User: The target is an alphaproteobacterial protein with a lysozyme inhibitor LprI-like N-terminal domain: MLSLILALVSVQDADLPPPLERDYRPSVQCAEHLTDDRARRSCLNDLLDVAEDQLGAALDAARSEAREIDLDMPGVARAEANLQAASAAWTTYRDAECARRASLLLLGQHGEDERIDCLVVLTRARAAELAEH

The starting minibinder is: SPTNEGLSPSQIESVQAYKKAIEEAETKAQLRALKREASIRLEYLQEILEFQQVKVARAGKPAKKDLELIEYAKNLVGHYQDLVAMAEEKLAQ

This is the structural model for those sequences.
Amino acid sequence: MLSLILALVSVQDADLPPPLERDYRPSVQCAEHLTDDRARRSCLNDLLDVAEDQLGAALDAARSEAREIDLDMPGVARAEANLQAASAAWTTYRDAECARRASLLLLGQHGEDERIDCLVVLTRARAAELAEH
Amino acid sequence: SPTNEGLSPSQIESVQAYKKAIEEAETKAQLRALKREASIRLEYLQEILEFQQVKVARAGKPAKKDLELIEYAKNLVGHYQDLVAMAEEKLAQ
């Protein structure tokens, strides 16, 4: 990401749109609050709220498709049940992985920021993954 | 040398905690863990610094706040560069 940002600036900044801010890590998107711990935490939590709304929208679409499949093949496809099971497993994975990443910061008072950053990244990725179907 | 200007109390405290832990480390495993943590933070701070530098370079008249954030990010980068170097020096002993 850093190399791409520098390359875009170096080559043709005047003629190219800047990269979308949502394509950066959440902590970079909150860079204006770098030295204000409370504002930075609030910025990260707001980004998480947006990511969870995006996931909710993707899940609603996936659930509607799953219900149509189950109506077409009753008692056979189990599409909605499998979606629910996958979503539950994914939520467990997300929370555990972000706790794992945060725990690597043995001395850091920034572990909660790392945890929220991780939650945003993984939630955005899951929403995108579901939307591709 | 990096200063503490503009840094939050928690940022200053974290840098001091890493420095103390590196100074007190008794094993190479401890030093490698501390170097890894400091390196992870350094890479993150370097990304913020570069993003902020791009933002300022694209502005016709950059805001004072944005210029200050560059200096504060440089201070943090410098601190974590020094911590990584300190851990590397002890590992080489």
């Amino acid at each position: 990401m850093l190399s791409l940002i520098l390359a875009l600036v170096s080559v043709q900044d005047a003629d190219l749109p800047p990269p979308l801010e949502r394509d950066y890590r959440p902590s970079v998107q909150c860079a204006e609050h770098l030295t204000d711990d409370r504002a930075r935490r609030s910025c990260l939590n707001d980004l998480l709220d947006v990511a969870e709304d995006q996931l909710g929208a993707a899940l609603d679409a996936a659930r509607s498709e799953a219900r149509e499949i189950d109506l077409d093949m009753p008692g056979v496809a189990r599409a909605e049940a499998n979606l629910q099971a996958a979503s539950a497993a994914w939520t467990t994975y997300r929370d555990a992985e972000c706790a794992r990443r945060a725990s690597l910061l043995l001395l850091g008072q920034h572990g909660e920021d790392e945890r929220i950053d991780c939650l945003v990244v993984l939630t955005r990725a899951r929403a995108a993954e579901l939307a591709e179907h | 040398s990096p200063t503490n200007e503009g840094l939050s109390p928690s940022q200053i405290e974290s840098v001091q905690a890493y420095k103390k832990a590196i100074e007190e480390a008794e094993t190479k495993a401890q030093l490698r863990a501390l170097k890894r943590e400091a390196s992870i933070r350094l890479e993150y701070l370097q990304e913020i610094l570069e993003f902020q530098q791009v933002k300022v370079a694209r502005a016709g008249k950059p805001a004072k706040k944005d210029l200050e954030l560059i200096e504060y990010a440089k201070n943090l980068v410098g601190h974590y560069q020094d911590l990584v170097a300190m851990a590397e020096e002890k590992l080489a002993q």

Where do they meet?

Reply: Binder helix 2 lies across target residues Y24, V28 and L34 and the leucines L104 to L106, with helices 1 and 3 adding contacts alongside. All structures and binding effects here are computed, not measured, and may be mistaken. Each variant is compared with the template, the best design so far.

User: Does E to A at position 37 cost us anything in binding?

Reply: No, it gains a great deal of predicted binding and becomes the template. In helix 2, glutamate lies against target L104 to L106, hydrogen-bonding to the L106 backbone. Alanine still touches L105 and L106, while binder Y18 gains hydrogen bonds to the target backbone. Removing a bulky, charged group probably lets this greasy patch sit closer.

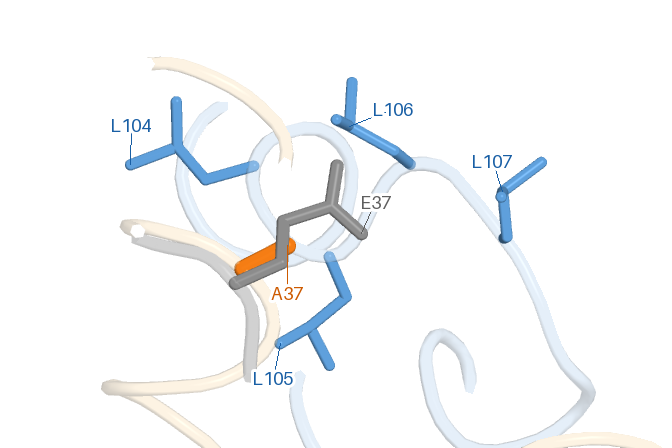
E to A at position 37, with the old side chain gray, the new one orange and target L104 to L107 blue. In every panel, a dashed line is a polar contact in that particular model; the description keeps to bonds found in a majority of the models.

User: What is the expected outcome of L to F at position 34 with A to V at 37?

Reply: Probably much weaker binding. Both binder positions lose target L106, and valine shifts toward L104. Added bulk may disturb the fit, though neither change is isolated.

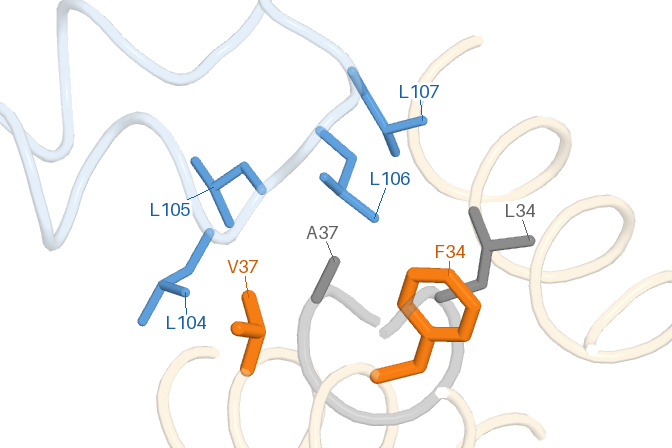
A to V at 37 and L to F at 34, beside target L104 to L107.

User: Will the target be bound less tightly after A to E at position 33 and A to M at 37?

Reply: Yes, far less tightly, by prediction. Binder position 33 loses its faint contact with target L106, and methionine trades L106 for L104. Crowding at 37, a charge near the leucines, or both could be responsible.

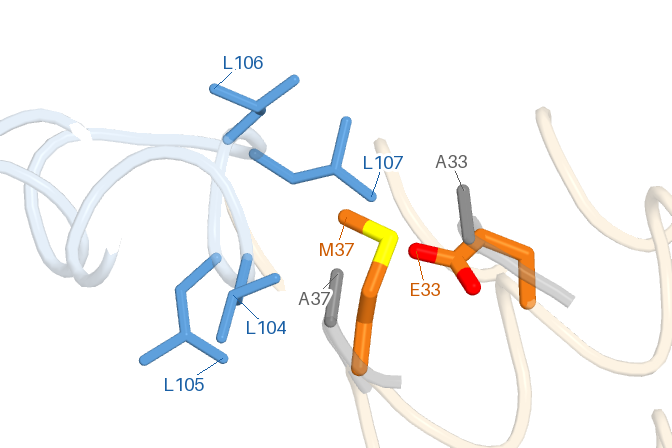
A to M at 37 and A to E at 33, beside target L104 to L107.

User: Is the variant with S to T at position 10, F to N at 51 and K to E at 65 worse than the template?

Reply: No, their predicted binding is comparable. Threonine preserves the hydrogen bond to target D37. Asparagine keeps target V28 but loses E21 and Y24, and position 65 gives up only a marginal contact with target E32.

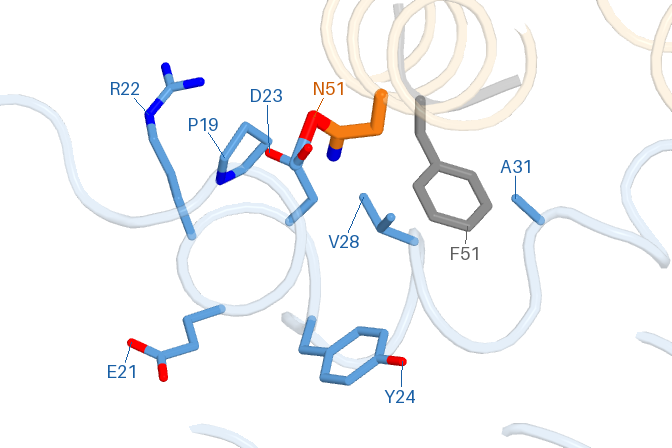
F to N at 51, near target E21, Y24 and V28.

User: Does R to H at position 41 with E to F at 47 give better affinity?

Reply: No, poorer predicted affinity. Histidine retains target H110, while position 47 moves from target R25 to R22. Binder I40 loses target L104, and binder F51 loses E21 and Y24, suggesting that helix 2 sits less well.

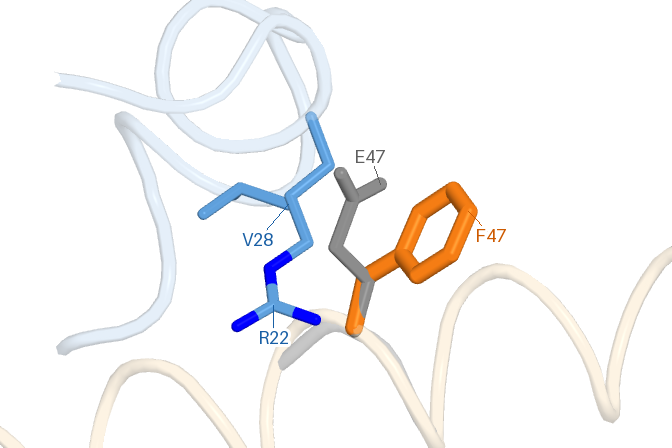
E to F at 47, near target R22 and V28, with the old binder laid onto the new pose.

User: Does R to Y at position 41 with Y to L at 44 cost any binding?

Reply: No, modelled binding improves, and this becomes the template. Tyrosine keeps the contact with target H110. Leucine keeps target R25 and exchanges E114, including a hydrogen bond, for S27. Binder L45 and F51 newly reach target L34 and L20, respectively, so the pair may seat helix 2 better.

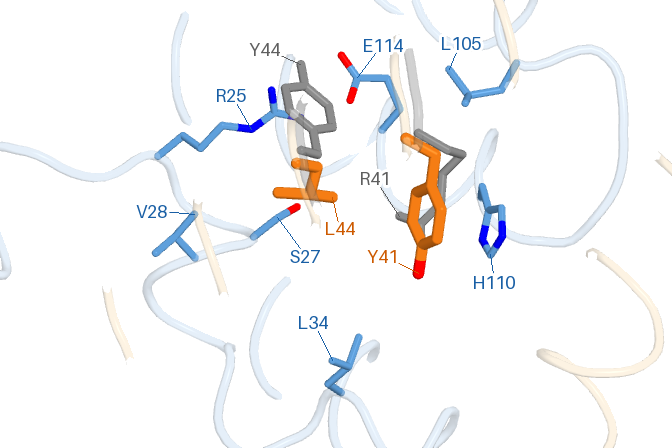
Y to L at 44 and R to Y at 41, with target R25, S27, H110 and E114.

User: What should we expect from S to N at position 14, F to R at 51 and R to A at 58?

Reply: Probably unchanged binding. Asparagine adds hydrogen bonds to target H110 and the Q109 backbone. Arginine at 51 keeps target Y24 and V28 and forms a salt bridge with E21, but loses L20 and A31. Position 58 stops grazing target P17. Gains and losses may cancel.

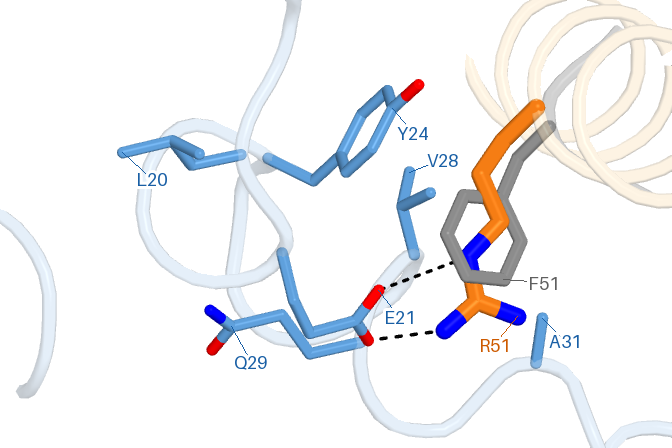
F to R at 51, among target L20, E21, Y24 and V28.

User: Will the target be held less tightly after A to F at position 37?

Reply: Yes, the prediction is far weaker binding. The ring touches target L104 instead of L105 and L106, and binder Y18 loses its hydrogen bond to the L105 backbone. This lone change suggests that being hydrophobic is not enough here: the side chain must also be small.

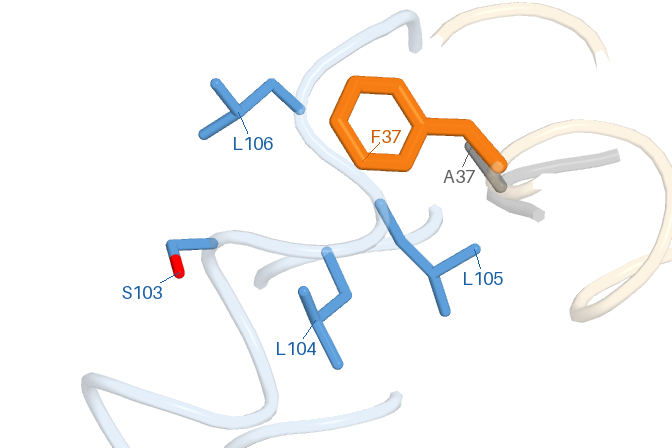
A to F at 37, beside target S103 to L106.

User: Is the variant with A to M at position 21, Q to L at 52 and Y to V at 72 worse at binding?

Reply: No, it is predicted to be better, and becomes the template. Methionine rests against target L107, which alanine only grazes. Leucine brushes target A31, where glutamine has no steady contact, and valine keeps target T35 while releasing L34. Fuller coverage of L107 may help, but the three changes share the credit.

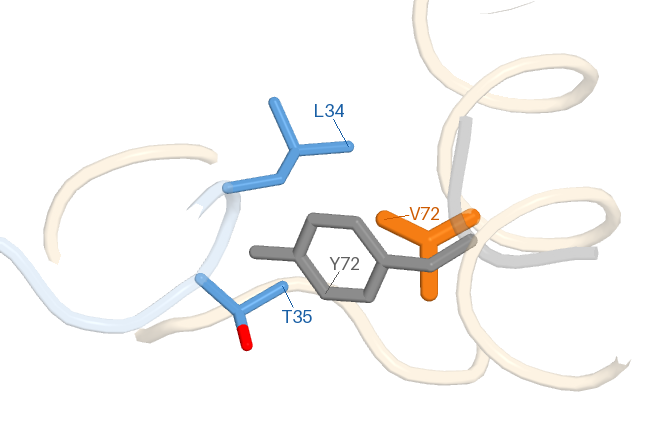
Y to V at 72, beside target L34 and T35.

User: Do S to N at position 1, Y to Q at 41 and E to K at 43 give better affinity?

Reply: No, computed affinity is about equal. Positions 1 and 43 have no lasting target contact before or after, and glutamine meets target L105 and H110 as tyrosine does. The ring at 41 appears dispensable.

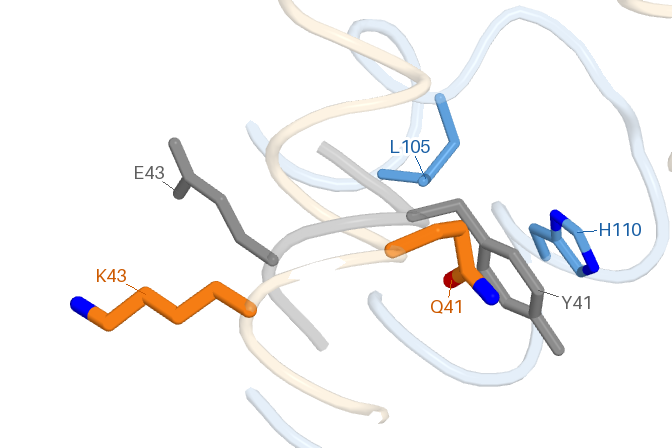
Y to Q at 41 and E to K at 43, with target L105 and H110.

User: Does S to D at position 14 cost us anything?

Reply: No cost; predicted binding holds. In helix 1, serine only skims target L107 and H110, whereas aspartate presses against both and hydrogen-bonds to Q109 and H110. The price of stripping water from a charge may offset those contacts, and the template stays.

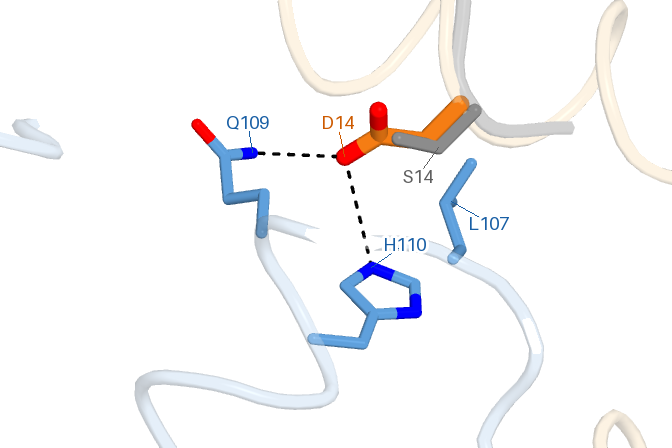
S to D at 14, with target L107, Q109 and H110.

User: What is the expected outcome of A to L at position 37?

Reply: Probably greatly diminished binding. Leucine touches target L104 and L106 but loses L105, and binder Y18 loses hydrogen bonds to the L105 backbone and H110. Again, bulk seems to push the surfaces apart.

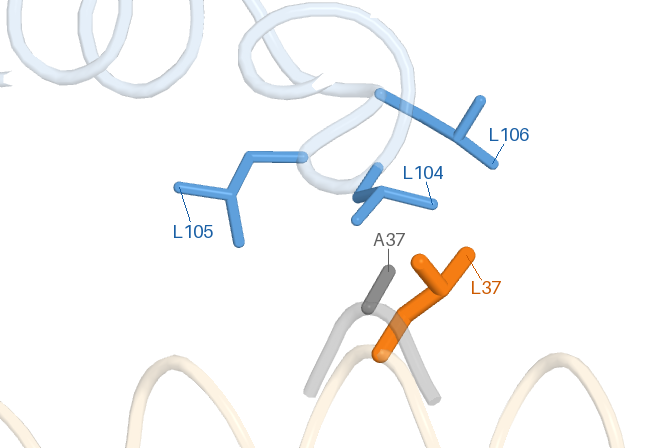
A to L at 37, beside target L104 to L106.

User: Will binding be less tight after E to R at position 47, R to V at 58 and A to K at 73?

Reply: Yes, it is predicted to be far less tight. In the template, binder E47 touches target Y24 and V28, R58 reaches P17, P18 and L20, and A73 brushes target L34. The variant cannot be placed reliably on the target, so contacts cannot explain the drop.

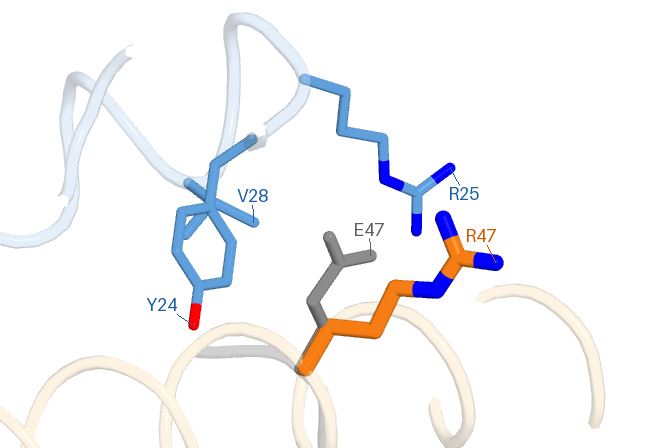
E to R at 47, near target Y24, R25 and V28, with the variant laid onto the template's pose.

User: Is the variant with L to F at position 44 and E to P at 47 worse at binding?

Reply: Yes, worse in the prediction. Phenylalanine trades target R25 for D113, and proline meets target R22 and R25 instead of Y24 and V28. Binder F51 also loses target L20 and A31. Proline may distort helix 2, though the larger ring could contribute.

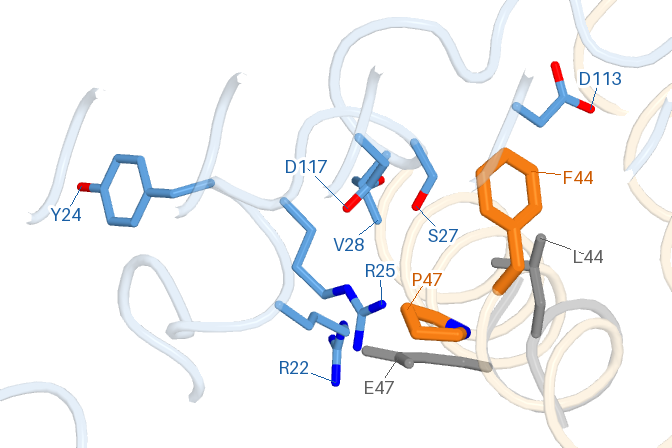
L to F at 44 and E to P at 47, with target R22, Y24, R25, S27, V28 and D113.

User: Does F to Y at position 51 with K to E at 64 give better affinity?

Reply: No, expected affinity is about equal. Tyrosine keeps target Y24, V28 and A31 while losing L20 and E21, apparently preserving enough of the ring's packing. Neither residue at 64 makes steady contact.

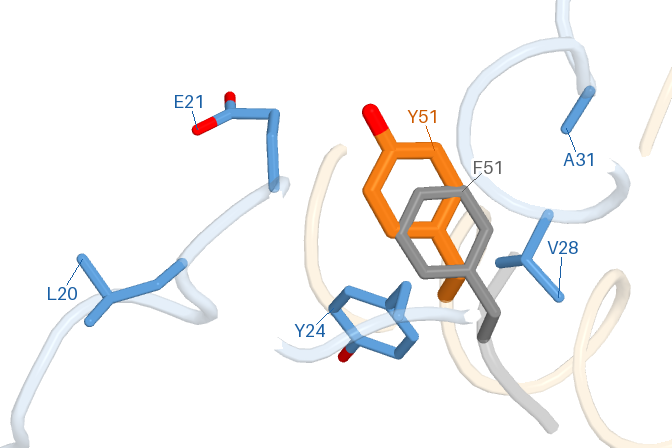
F to Y at 51, among target L20, E21, Y24, V28 and A31.

User: Does E to K at position 47 with R to V at 58 cost any binding?

Reply: No, modelled binding holds. Lysine loses target Y24 and only grazes V28, valine drops arginine's contacts with P17, P18 and L20, and binder L52 settles against target A31. Since valine is tolerated here, the earlier large drop may stem from lysine at 73, arginine at 47 or that particular combination.

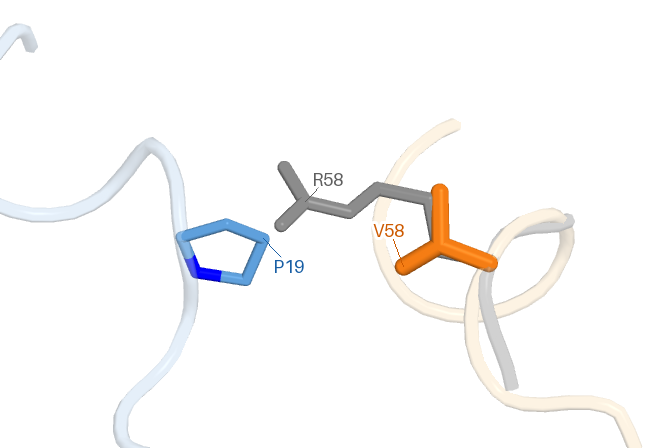
R to V at 58, near target P19, with the old binder laid onto the new pose.

User: Which design is best overall?

Reply: The one carrying A37, Y41, L44, M21, L52 and V72. It is predicted to bind far better than the start, with a confidently modelled interface: SPTNEGLSPSQIESVQAYKKMIEEAETKAQLRALKRAASIYLELLQEILEFLQVKVARAGKPAKKDLELIEVAKNLVGHYQDLVAMAEEKLAQ

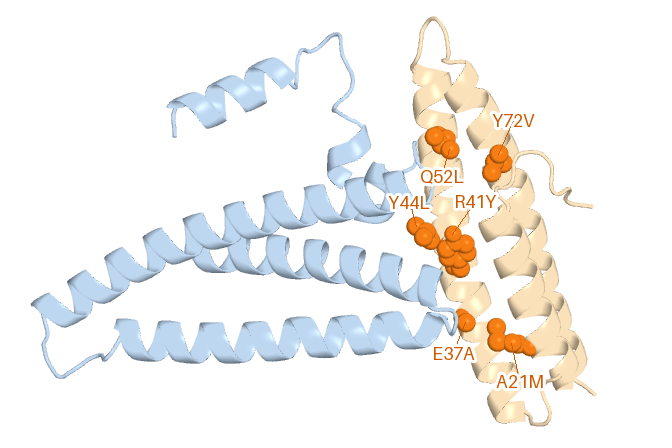
The whole final complex, with the target pale blue, the binder pale orange and side chains that differ from the start as orange spheres.

User: What does this target want from a binder?

Reply: Above all, the predictions favor a small side chain, alanine, at binder position 37 against target L105 and L106. Around it, binder Y18 hydrogen-bonds to the target backbone, while hydrophobic M21, L34 and I40 cover the target's leucine stretch.

Farther along, the favored design sets nonpolar binder L44, I48 and F51 around target V28, with V72 and L76 against target T35 and L34. Positions 14, 41, 51 and 58 accept some alternatives, and extra hydrogen bonds need not improve predicted binding.

The predictions argue against bulk at 37 and, less certainly because other changes accompany them, against proline or phenylalanine at 47 and lysine at 73.